Scientist: A tryptophan sits in a loop of this target, right beside a cysteine, and it looks like a natural landmark for a binder. The target is a DUF1877 family protein from Hymenobacter, possibly just one domain of it. The binder is a 90-residue minibinder. Here are the two sequences we start from.

Target sequence: MENTKADFYSGYEGEPEVVFALTGPSSGTINAWEGHVNAILTAIPPGPLGRWEGLLLPYHLLTGCWGDEQEMVVEDVPLFAAQLLAVNTSCFESETRRFHEALQALIQQAVSDGGELRISRF

Starting binder sequence: SRFSAEIRRALDRGFLDLLDDPDLEVRARVDSLPNGRISVKLDMKGPDEDLVDEVASAFRERGFENVASDPYRASDGDLVWIVWGVRPEN

A model of the two together, with the target as the first chain:
């Protein structure tokens, strides 16, 4: 599979940017305004013990007030894919909905070929 | 004040009184979300286990949803506890 790139950050310069990067048999990146990511991730409930699962923990570590990490590996890609699929996007603005679709496609590539998914915040 | 004006608008005095401990280090952020909602994140160094649960409960009592907590190791080696929630508005 070839490199995939998608841009959902243009027009938001000065605001935080989040980058999802797939490496391995397939590669691809999605650059997104943090607002798109927040809209999606705040719609995902925590696990039954009040702890974050899937994508949620890496993202919250990147936005941590004492954290200096700029990049985290998503450890449970199949769980992230399931969480993302379950999000109700009917109330999203069109650009956020298109971001969700692109991210879902990238995650499905990672599930399919066993690639490594990373998330970075700038 | 120890907390920004934005944090003081998001959390009432009763909540902030839980964090009034000279041995507790707290950093906080508020993020705007669609439809006028906000999220609030509190990162704490030095809480005991009971305080983390009390803070999470205080979020829930005030109508915050998706409340969660987890620890992480800061780059300086200190353990940091995150407590976070989303407040619906309007």
């Amino acid at each position: 599979m070839e490199n995939t790139k998608a841009d959902f950050y243009s027009g938001y310069e000065g605001e935080p940017e989040v980058v999802f990067a797939l490496t391995g048999p397939s590669s691809g990146t999605i650059n997104a305004w943090e607002g798109h990511v927040n809209a999606i991730l705040t719609a995902i409930p925590p696990g039954p013990l009040g702890r974050w699962e899937g994508l949620l923990l890496p993202y919250h570590l990147l936005t941590g007030c004492w954290g200096d990490e700029q990049e985290m590996v998503v450890e449970d890609v199949p769980l992230f894919a399931a969480q993302l699929l379950a999000v109700n996007t009917s109330c999203f603005e069109s650009e956020t909905r298109r971001f969700h679709e692109a991210l879902q496609a990238l995650i499905q590539q990672a599930v399919s070929d066993g690639g490594e998914l990373r998330i970075s915040r700038f | 004040s120890r907390f920004s004006a934005e944090i003081r608008r998001a959390l009432d005095r009763g909540f902030l009184d839980l964090l009034d401990d000279p041995d507790l280090e707290v950093r906080a952020r508020v993020d705007s979300l669609p439809n006028g909602r906000i999220s609030v994140k509190l990162d704490m160094k030095g809480p005991d286990e009971d305080l983390v649960d009390e803070v999470a409960s205080a979020f829930r009592e005030r109508g915050f949803e998706n409340v969660a907590s987890d620890p992480y190791r800061a780059s300086d080696g200190d353990l940091v506890w995150i407590v976070w929630g989303v407040r619906p508005e309007n």

What surrounds that tryptophan?

Colleague: It is the target's Trp66. In the starting model, binder residues from all four strands reach it: Glu25 and Arg27, Asp43 and Lys45, Tyr72, and Val80. A second aromatic, the target's Trp52, lies under binder residues Ala68, Asp70, Ile82 and Trp84. Keep in mind that nothing here is measured: models generate the interfaces, and the effects on binding are predicted by scoring them. Whether any of these designs really binds is unknown. Each step is compared with the baseline, meaning the best design so far.

Scientist: Let's begin on strand 3 of the binder, with Ser69→Leu. What does this replacement do?

Colleague: Ser69→Leu is predicted to leave binding about the same, so the baseline stays as it is. Ser69 works through its backbone, which pairs with the backbone of the target's Gly50 and also hydrogen-bonds to the target's Arg51. With Leu69 the Gly50 pairing remains, but the Arg51 bond is gone. The larger greasy side chain gains no listed contact of its own, which probably explains why its extra bulk brings no benefit.

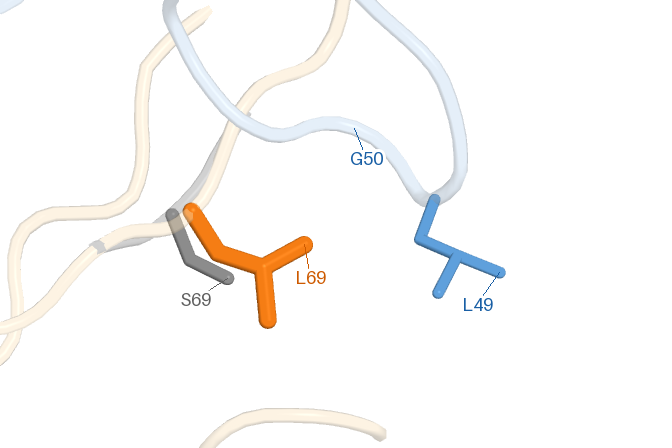
Close-up of Ser69→Leu, with the old side chain in gray, the new one in orange and the target's Leu49 and Gly50 in blue. Only one of the repeated predictions is pictured each time, with dashes for its possible hydrogen bonds; the description keeps to bonds found in a majority of the models.

Scientist: Next, strand 2. Met44 lies between Asp43 and Lys45, which both touch Trp66. What about Met44→Gln?

Colleague: Met44→Gln is predicted to be severely damaging, and it is not kept. The contacts don't explain why. Met44 itself only grazes the target's Trp66, and the model of the variant is too uncertain for its contacts to be read. One possible inference is that the greasy methionine matters to the binder's own fold, where a polar glutamine would fit less well.

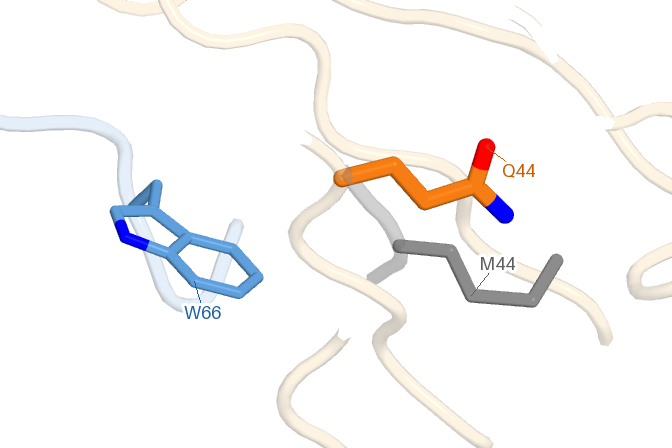
Close-up of Met44→Gln, with the variant laid onto the earlier design's pose and the target's Trp66 drawn.

Scientist: Ile82 is on strand 4, against the target's Trp52 and His60. Does its shape matter if we try Ile82→Leu?

Colleague: Ile82→Leu is expected neither to help nor to hurt, so the baseline is unchanged. Leucine is the same size as isoleucine and just as greasy, and it rests against the same two target residues, Trp52 and His60. That similarity likely accounts for the tie. Nearby, binder Lys41 loses its contacts with His60, at no clear predicted cost.

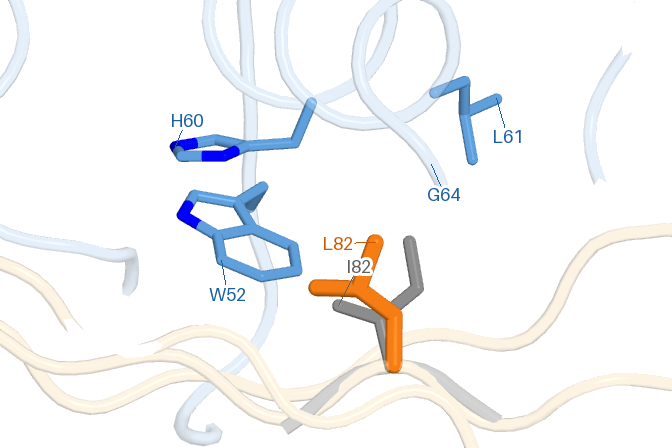
Close-up of Ile82→Leu, with the target's Trp52, His60, Leu61 and Gly64 drawn.

Scientist: Back to position 69, this time with a smaller change: Ser69→Thr.

Colleague: With Ser69→Thr the design is a better predicted binder, and the replacement is carried forward into the baseline. Thr69 keeps both backbone interactions, with the target's Gly50 and Arg51, and its side chain adds a hydrogen bond to Arg51. Threonine retains serine's hydroxyl and adds a methyl group, whereas leucine has no hydroxyl to offer. That may be why the two replacements differ, although several neighboring contacts shift as well.

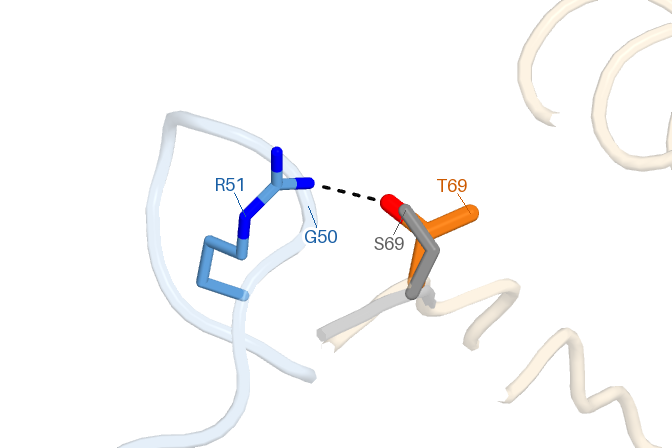
Close-up of Ser69→Thr, with the target's Gly50 and Arg51 drawn.

Scientist: Asp43, on strand 2, sits against Trp66. Would an aromatic residue suit that spot? The replacement is Asp43→Phe.

Colleague: Asp43→Phe is predicted to impair binding, and the baseline keeps its aspartate. Asp43 hydrogen-bonds to the backbone of the target's Cys65 while touching Cys65 and Trp66. Phe43 spreads over more of the target, covering Thr63, Gly64, Cys65 and Trp66, but it cannot make that hydrogen bond. The likely reading is that the added greasy contact doesn't pay for the lost polar one.

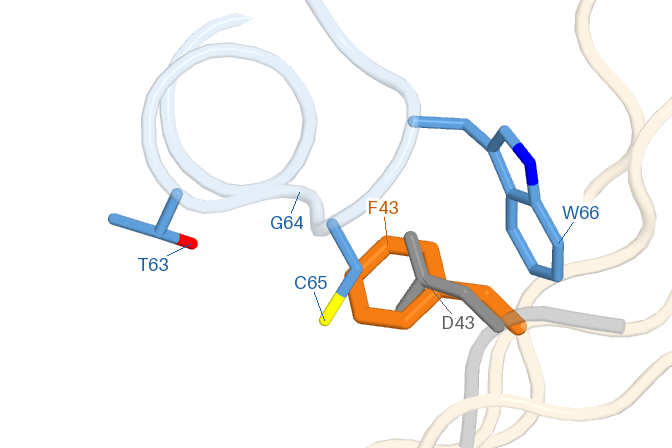
Close-up of Asp43→Phe, with the target's Thr63, Gly64, Cys65 and Trp66 drawn.

Scientist: On strand 4, Trp84 lies against the target's Thr42, Trp52 and His60. What happens with a smaller aromatic, Trp84→Phe?

Colleague: Trp84→Phe is predicted to be advantageous, and it joins Ser69→Thr in the baseline. Phe84 touches the same three target residues as the tryptophan did. Elsewhere, binder Pro34 gains a contact with the target's Phe92, and binder Val86 loses one with Thr42. The contacts alone don't settle the reason, but perhaps the smaller ring fits the same surface with less crowding.

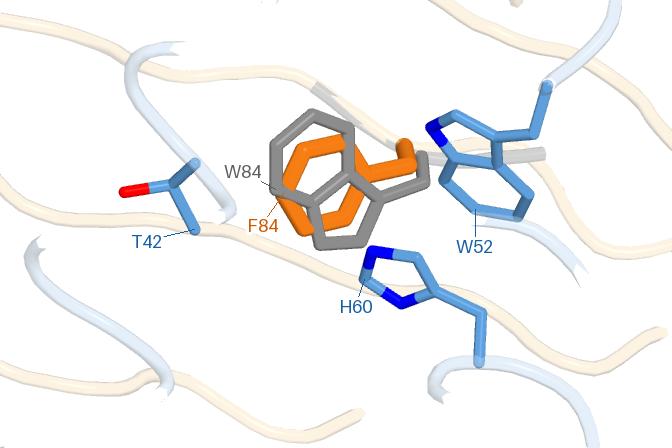
Close-up of Trp84→Phe, with the target's Thr42, Trp52 and His60 drawn.

Scientist: Lys41 is at the start of the strand 2 contacts, near the target's His60 and Thr63. How does reversing its charge fare, with Lys41→Glu?

Colleague: The design with Lys41→Glu is a poorer predicted binder, so lysine stays. Lys41 hydrogen-bonds to the backbone of His60 and Thr63, and to the side chain of Thr63. Glu41 makes none of these bonds and only skims the target surface there. Glutamate is shorter and carries the opposite charge, so it probably can't replace what lysine does. Binder Arg29 picks up a bond to the backbone of Thr63, but that evidently isn't enough in the prediction.

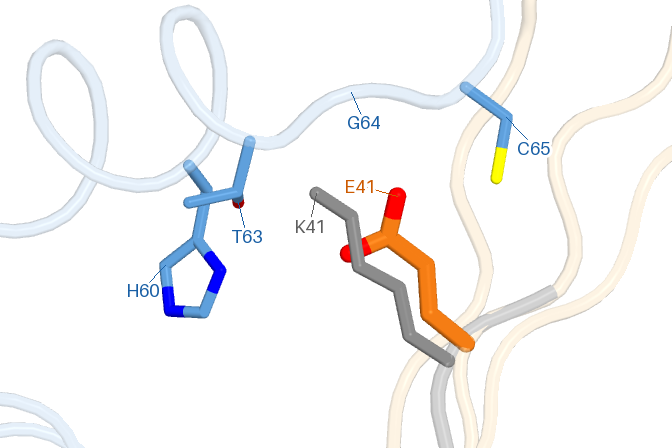
Close-up of Lys41→Glu, with the target's His60, Thr63, Gly64 and Cys65 drawn.

Scientist: The other strand 2 lysine, Lys45, lies along Trp66. What about Lys45→Arg?

Colleague: Lys45→Arg is predicted to be tolerated, with binding about level, and the baseline doesn't change. Both side chains are long and positively charged, and both lie against the target's Trp66. No other contact changes, so it seems that either one can fill this role.

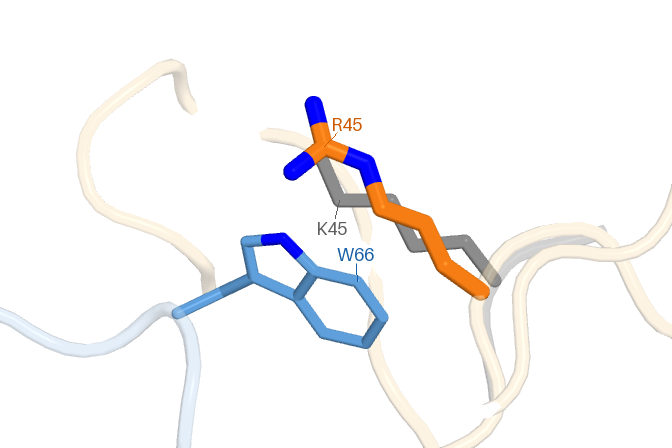
Close-up of Lys45→Arg, with the target's Trp66 drawn.

Scientist: Asn66 is in a binder loop, facing the target's two prolines, Pro45 and Pro46. Does a large aromatic do well there, as Asn66→Trp?

Colleague: Asn66→Trp is expected to hurt binding, and asparagine is retained. Asn66 hydrogen-bonds to the backbone of the target's Thr42 and rests on Pro45 and Pro46. Trp66 of the binder still covers both prolines and adds contact with Thr42, but the hydrogen bond is lost. As with Asp43→Phe, greater coverage appears not to compensate for a missing polar contact.

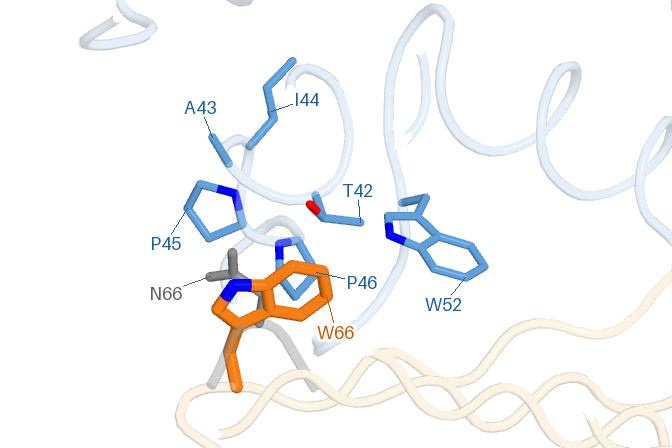
Close-up of Asn66→Trp, with the target's Thr42, Ala43, Ile44, Pro45, Pro46 and Trp52 drawn.

Scientist: Returning to position 41, suppose the positive charge is kept: Lys41→Arg.

Colleague: Lys41→Arg makes no clear difference to predicted binding, so the baseline keeps lysine. Arg41 gives up the bond to the backbone of the target's Thr63, but it still bonds to the backbone of His60 and to the Thr63 side chain, and it adds a bond to the side chain of His60. Taken with the glutamate result, this suggests that a long, positively charged side chain is what suits the spot.

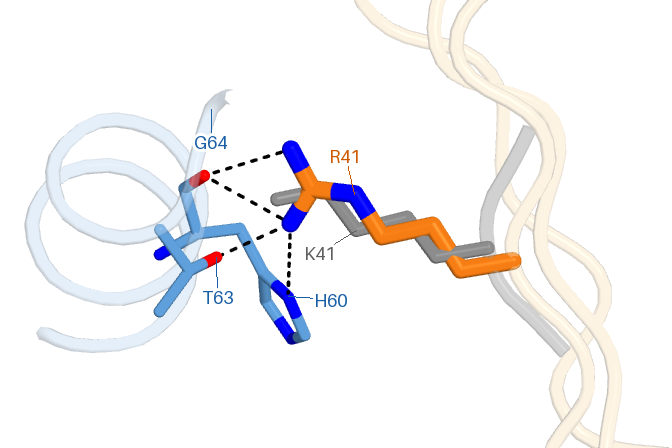
Close-up of Lys41→Arg, with the target's His60, Thr63 and Gly64 drawn.

Scientist: And position 43 again, now with a greasy side chain that isn't aromatic: Asp43→Leu?

Colleague: Asp43→Leu is predicted to bind more weakly and is set aside. Leu43 still touches the target's Cys65 and Trp66, but the hydrogen bond to the backbone of Cys65 disappears, just as it does with phenylalanine. That shared loss is a reasonable explanation for both results. Other changes may contribute here, since binder Asp70 also loses its salt bridge with the target's Arg51.

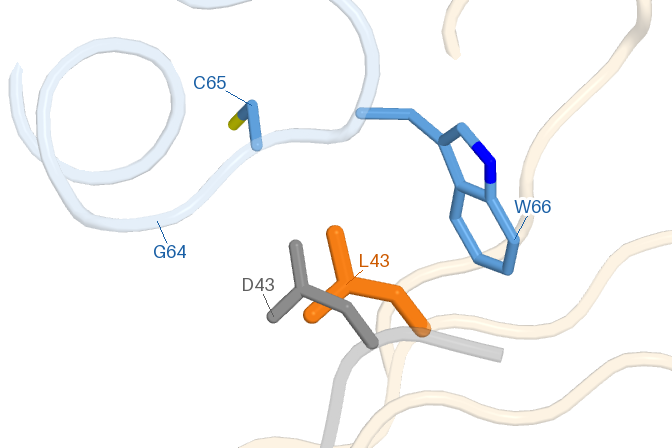
Close-up of Asp43→Leu, with the target's Gly64, Cys65 and Trp66 drawn.

Scientist: Tyr72, on strand 3, reaches both Leu61 and Trp66 of the target. How much of it is needed? Consider Tyr72→Leu.

Colleague: Tyr72→Leu is predicted to be damaging, and tyrosine remains. Tyr72 lies against the target's Leu61, Gly64 and Trp66, and its side chain hydrogen-bonds to the backbone of Cys65 and Trp66. Leu72 keeps only the contact with Leu61. Binder residues Ala74 and Ser75 lose their contacts with Trp66 too. Leucine has neither the ring nor the hydroxyl, which fits the loss of both kinds of contact.

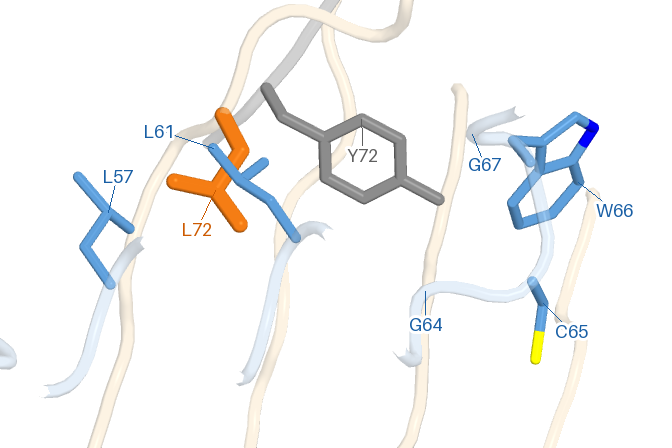
Close-up of Tyr72→Leu, with the target's Leu57, Leu61, Gly64, Cys65, Trp66 and Gly67 drawn.

Scientist: Position 82 once more, with a longer, unbranched side chain: Ile82→Met.

Colleague: Ile82→Met is predicted to improve binding, and the baseline takes it on alongside Thr69 and Phe84. In the current baseline Ile82 touches only the target's Trp52, while Met82 touches Trp52 and His60. Methionine's longer, flexible side chain may help it reach both. Some doubt remains, because Leu82 also touched both in the earlier background without any predicted gain.

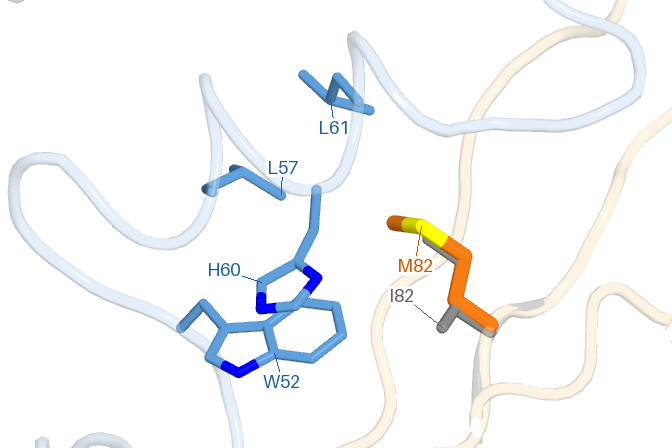
Close-up of Ile82→Met, with the target's Trp52, Leu57, His60 and Leu61 drawn.

Scientist: Asp70 on strand 3 faces the target's Arg51. What does Asp70→Arg do?

Colleague: Asp70→Arg is expected to hurt binding badly, so aspartate stays. Asp70 forms a salt bridge with the target's Arg51, hydrogen-bonds to the backbone of Trp52, and touches Trp52 and Leu57. The variant's model is too unsure to show what replaces these. Still, putting a positive charge where a negative one met Arg51 would swap attraction for repulsion, which is a likely cause.

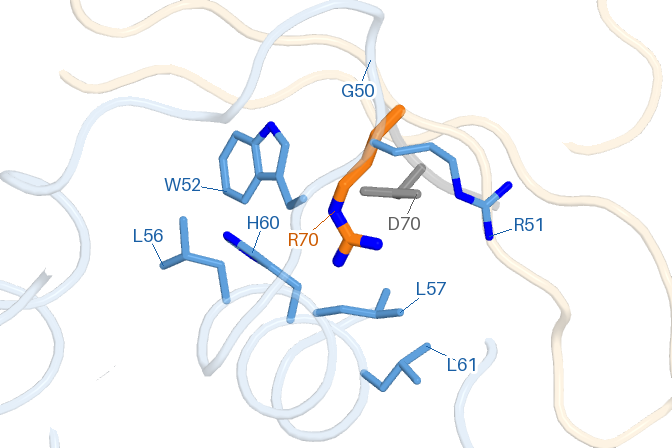
Close-up of Asp70→Arg, with the target's Gly50, Arg51, Trp52, Leu56, Leu57, His60 and Leu61 drawn.

Scientist: Position 43 has been tried with two greasy side chains. What if the acid is kept but lengthened, as Asp43→Glu?

Colleague: Asp43→Glu comes out roughly even with the baseline in predicted binding, and aspartate is kept. Glu43 preserves the hydrogen bond to the backbone of the target's Cys65 and the contacts with Cys65 and Trp66, and also touches Gly64. The acid group seems to matter more than its exact length.

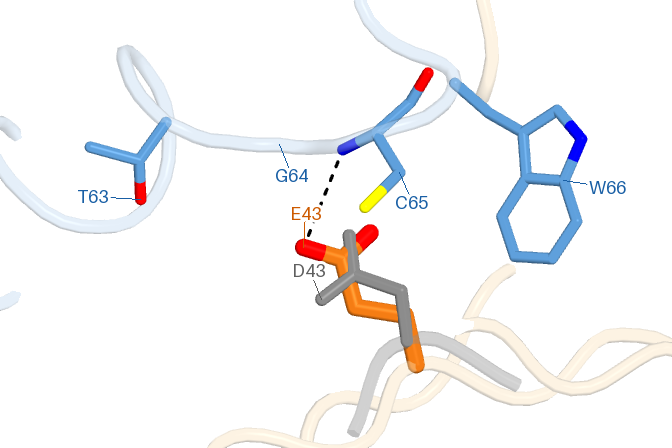
Close-up of Asp43→Glu, with the target's Thr63, Gly64, Cys65 and Trp66 drawn.

Scientist: Val67 is in the loop beside Asn66 and has only slight contact with the target's Pro46 and Gly50. Can it be trimmed, as Val67→Gly?

Colleague: Val67→Gly is predicted to weaken binding greatly, and it is rejected. Such slight contacts can't account for a loss that large, and the variant has no reliable modelled interface to examine. Glycine removes the side chain and makes the backbone more flexible, so the loop may hold its shape less well, but that is only an inference.

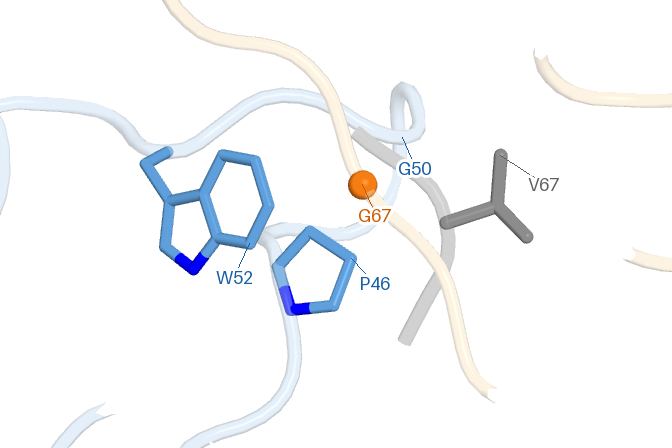
Close-up of Val67→Gly, with the target's Pro46, Gly50 and Trp52 drawn.

Scientist: So which design stands as the overall best?

Colleague: The one combining Ser69→Thr, Trp84→Phe and Ile82→Met. It is predicted to bind far more tightly than the starting design, and each replacement gave a predicted gain when it was added.

Final binder sequence: SRFSAEIRRALDRGFLDLLDDPDLEVRARVDSLPNGRISVKLDMKGPDEDLVDEVASAFRERGFENVATDPYRASDGDLVWMVFGVRPEN

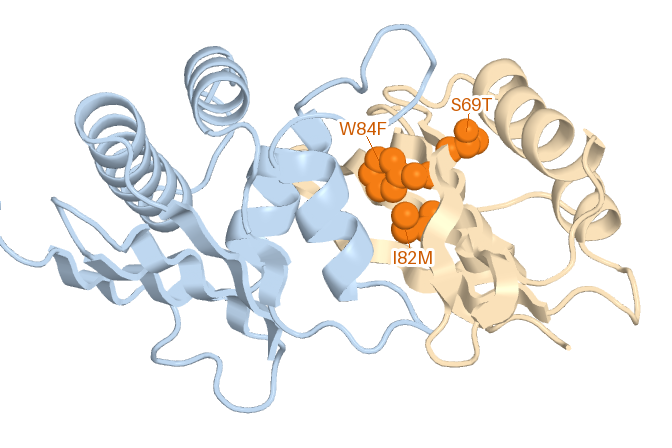
The whole final complex, with the target in pale blue, the binder in pale orange, and the side chains that differ from the start shown as orange spheres.

Scientist: What, then, does this target want from a binder?

Colleague: Around the target's Trp66 and Cys65, the predictions favor polar groups that also make contact. Position 43 wants an acid, Asp or Glu, rather than Phe or Leu. Position 72 favors Tyr over Leu. Position 41 calls for Lys or Arg near His60 and Thr63, not Glu, and either Lys or Arg serves at 45.

Scientist: And on the Trp52 side?

Colleague: There the predictions favor Phe over Trp at 84 and Met over Ile at 82, though why is less certain. Asp70 should stay negative opposite the target's Arg51. Thr is preferred to Ser at 69, while Leu there merely matched Ser. In the loop, Asn66 is favored over Trp for its bond to the backbone of Thr42. The main things to avoid are trading a polar contact for greasy bulk and placing the wrong charge at 41 or 70. Met44 and Val67 also deserve caution: they hardly touch the target, yet Gln and Gly in their places are predicted to be very costly.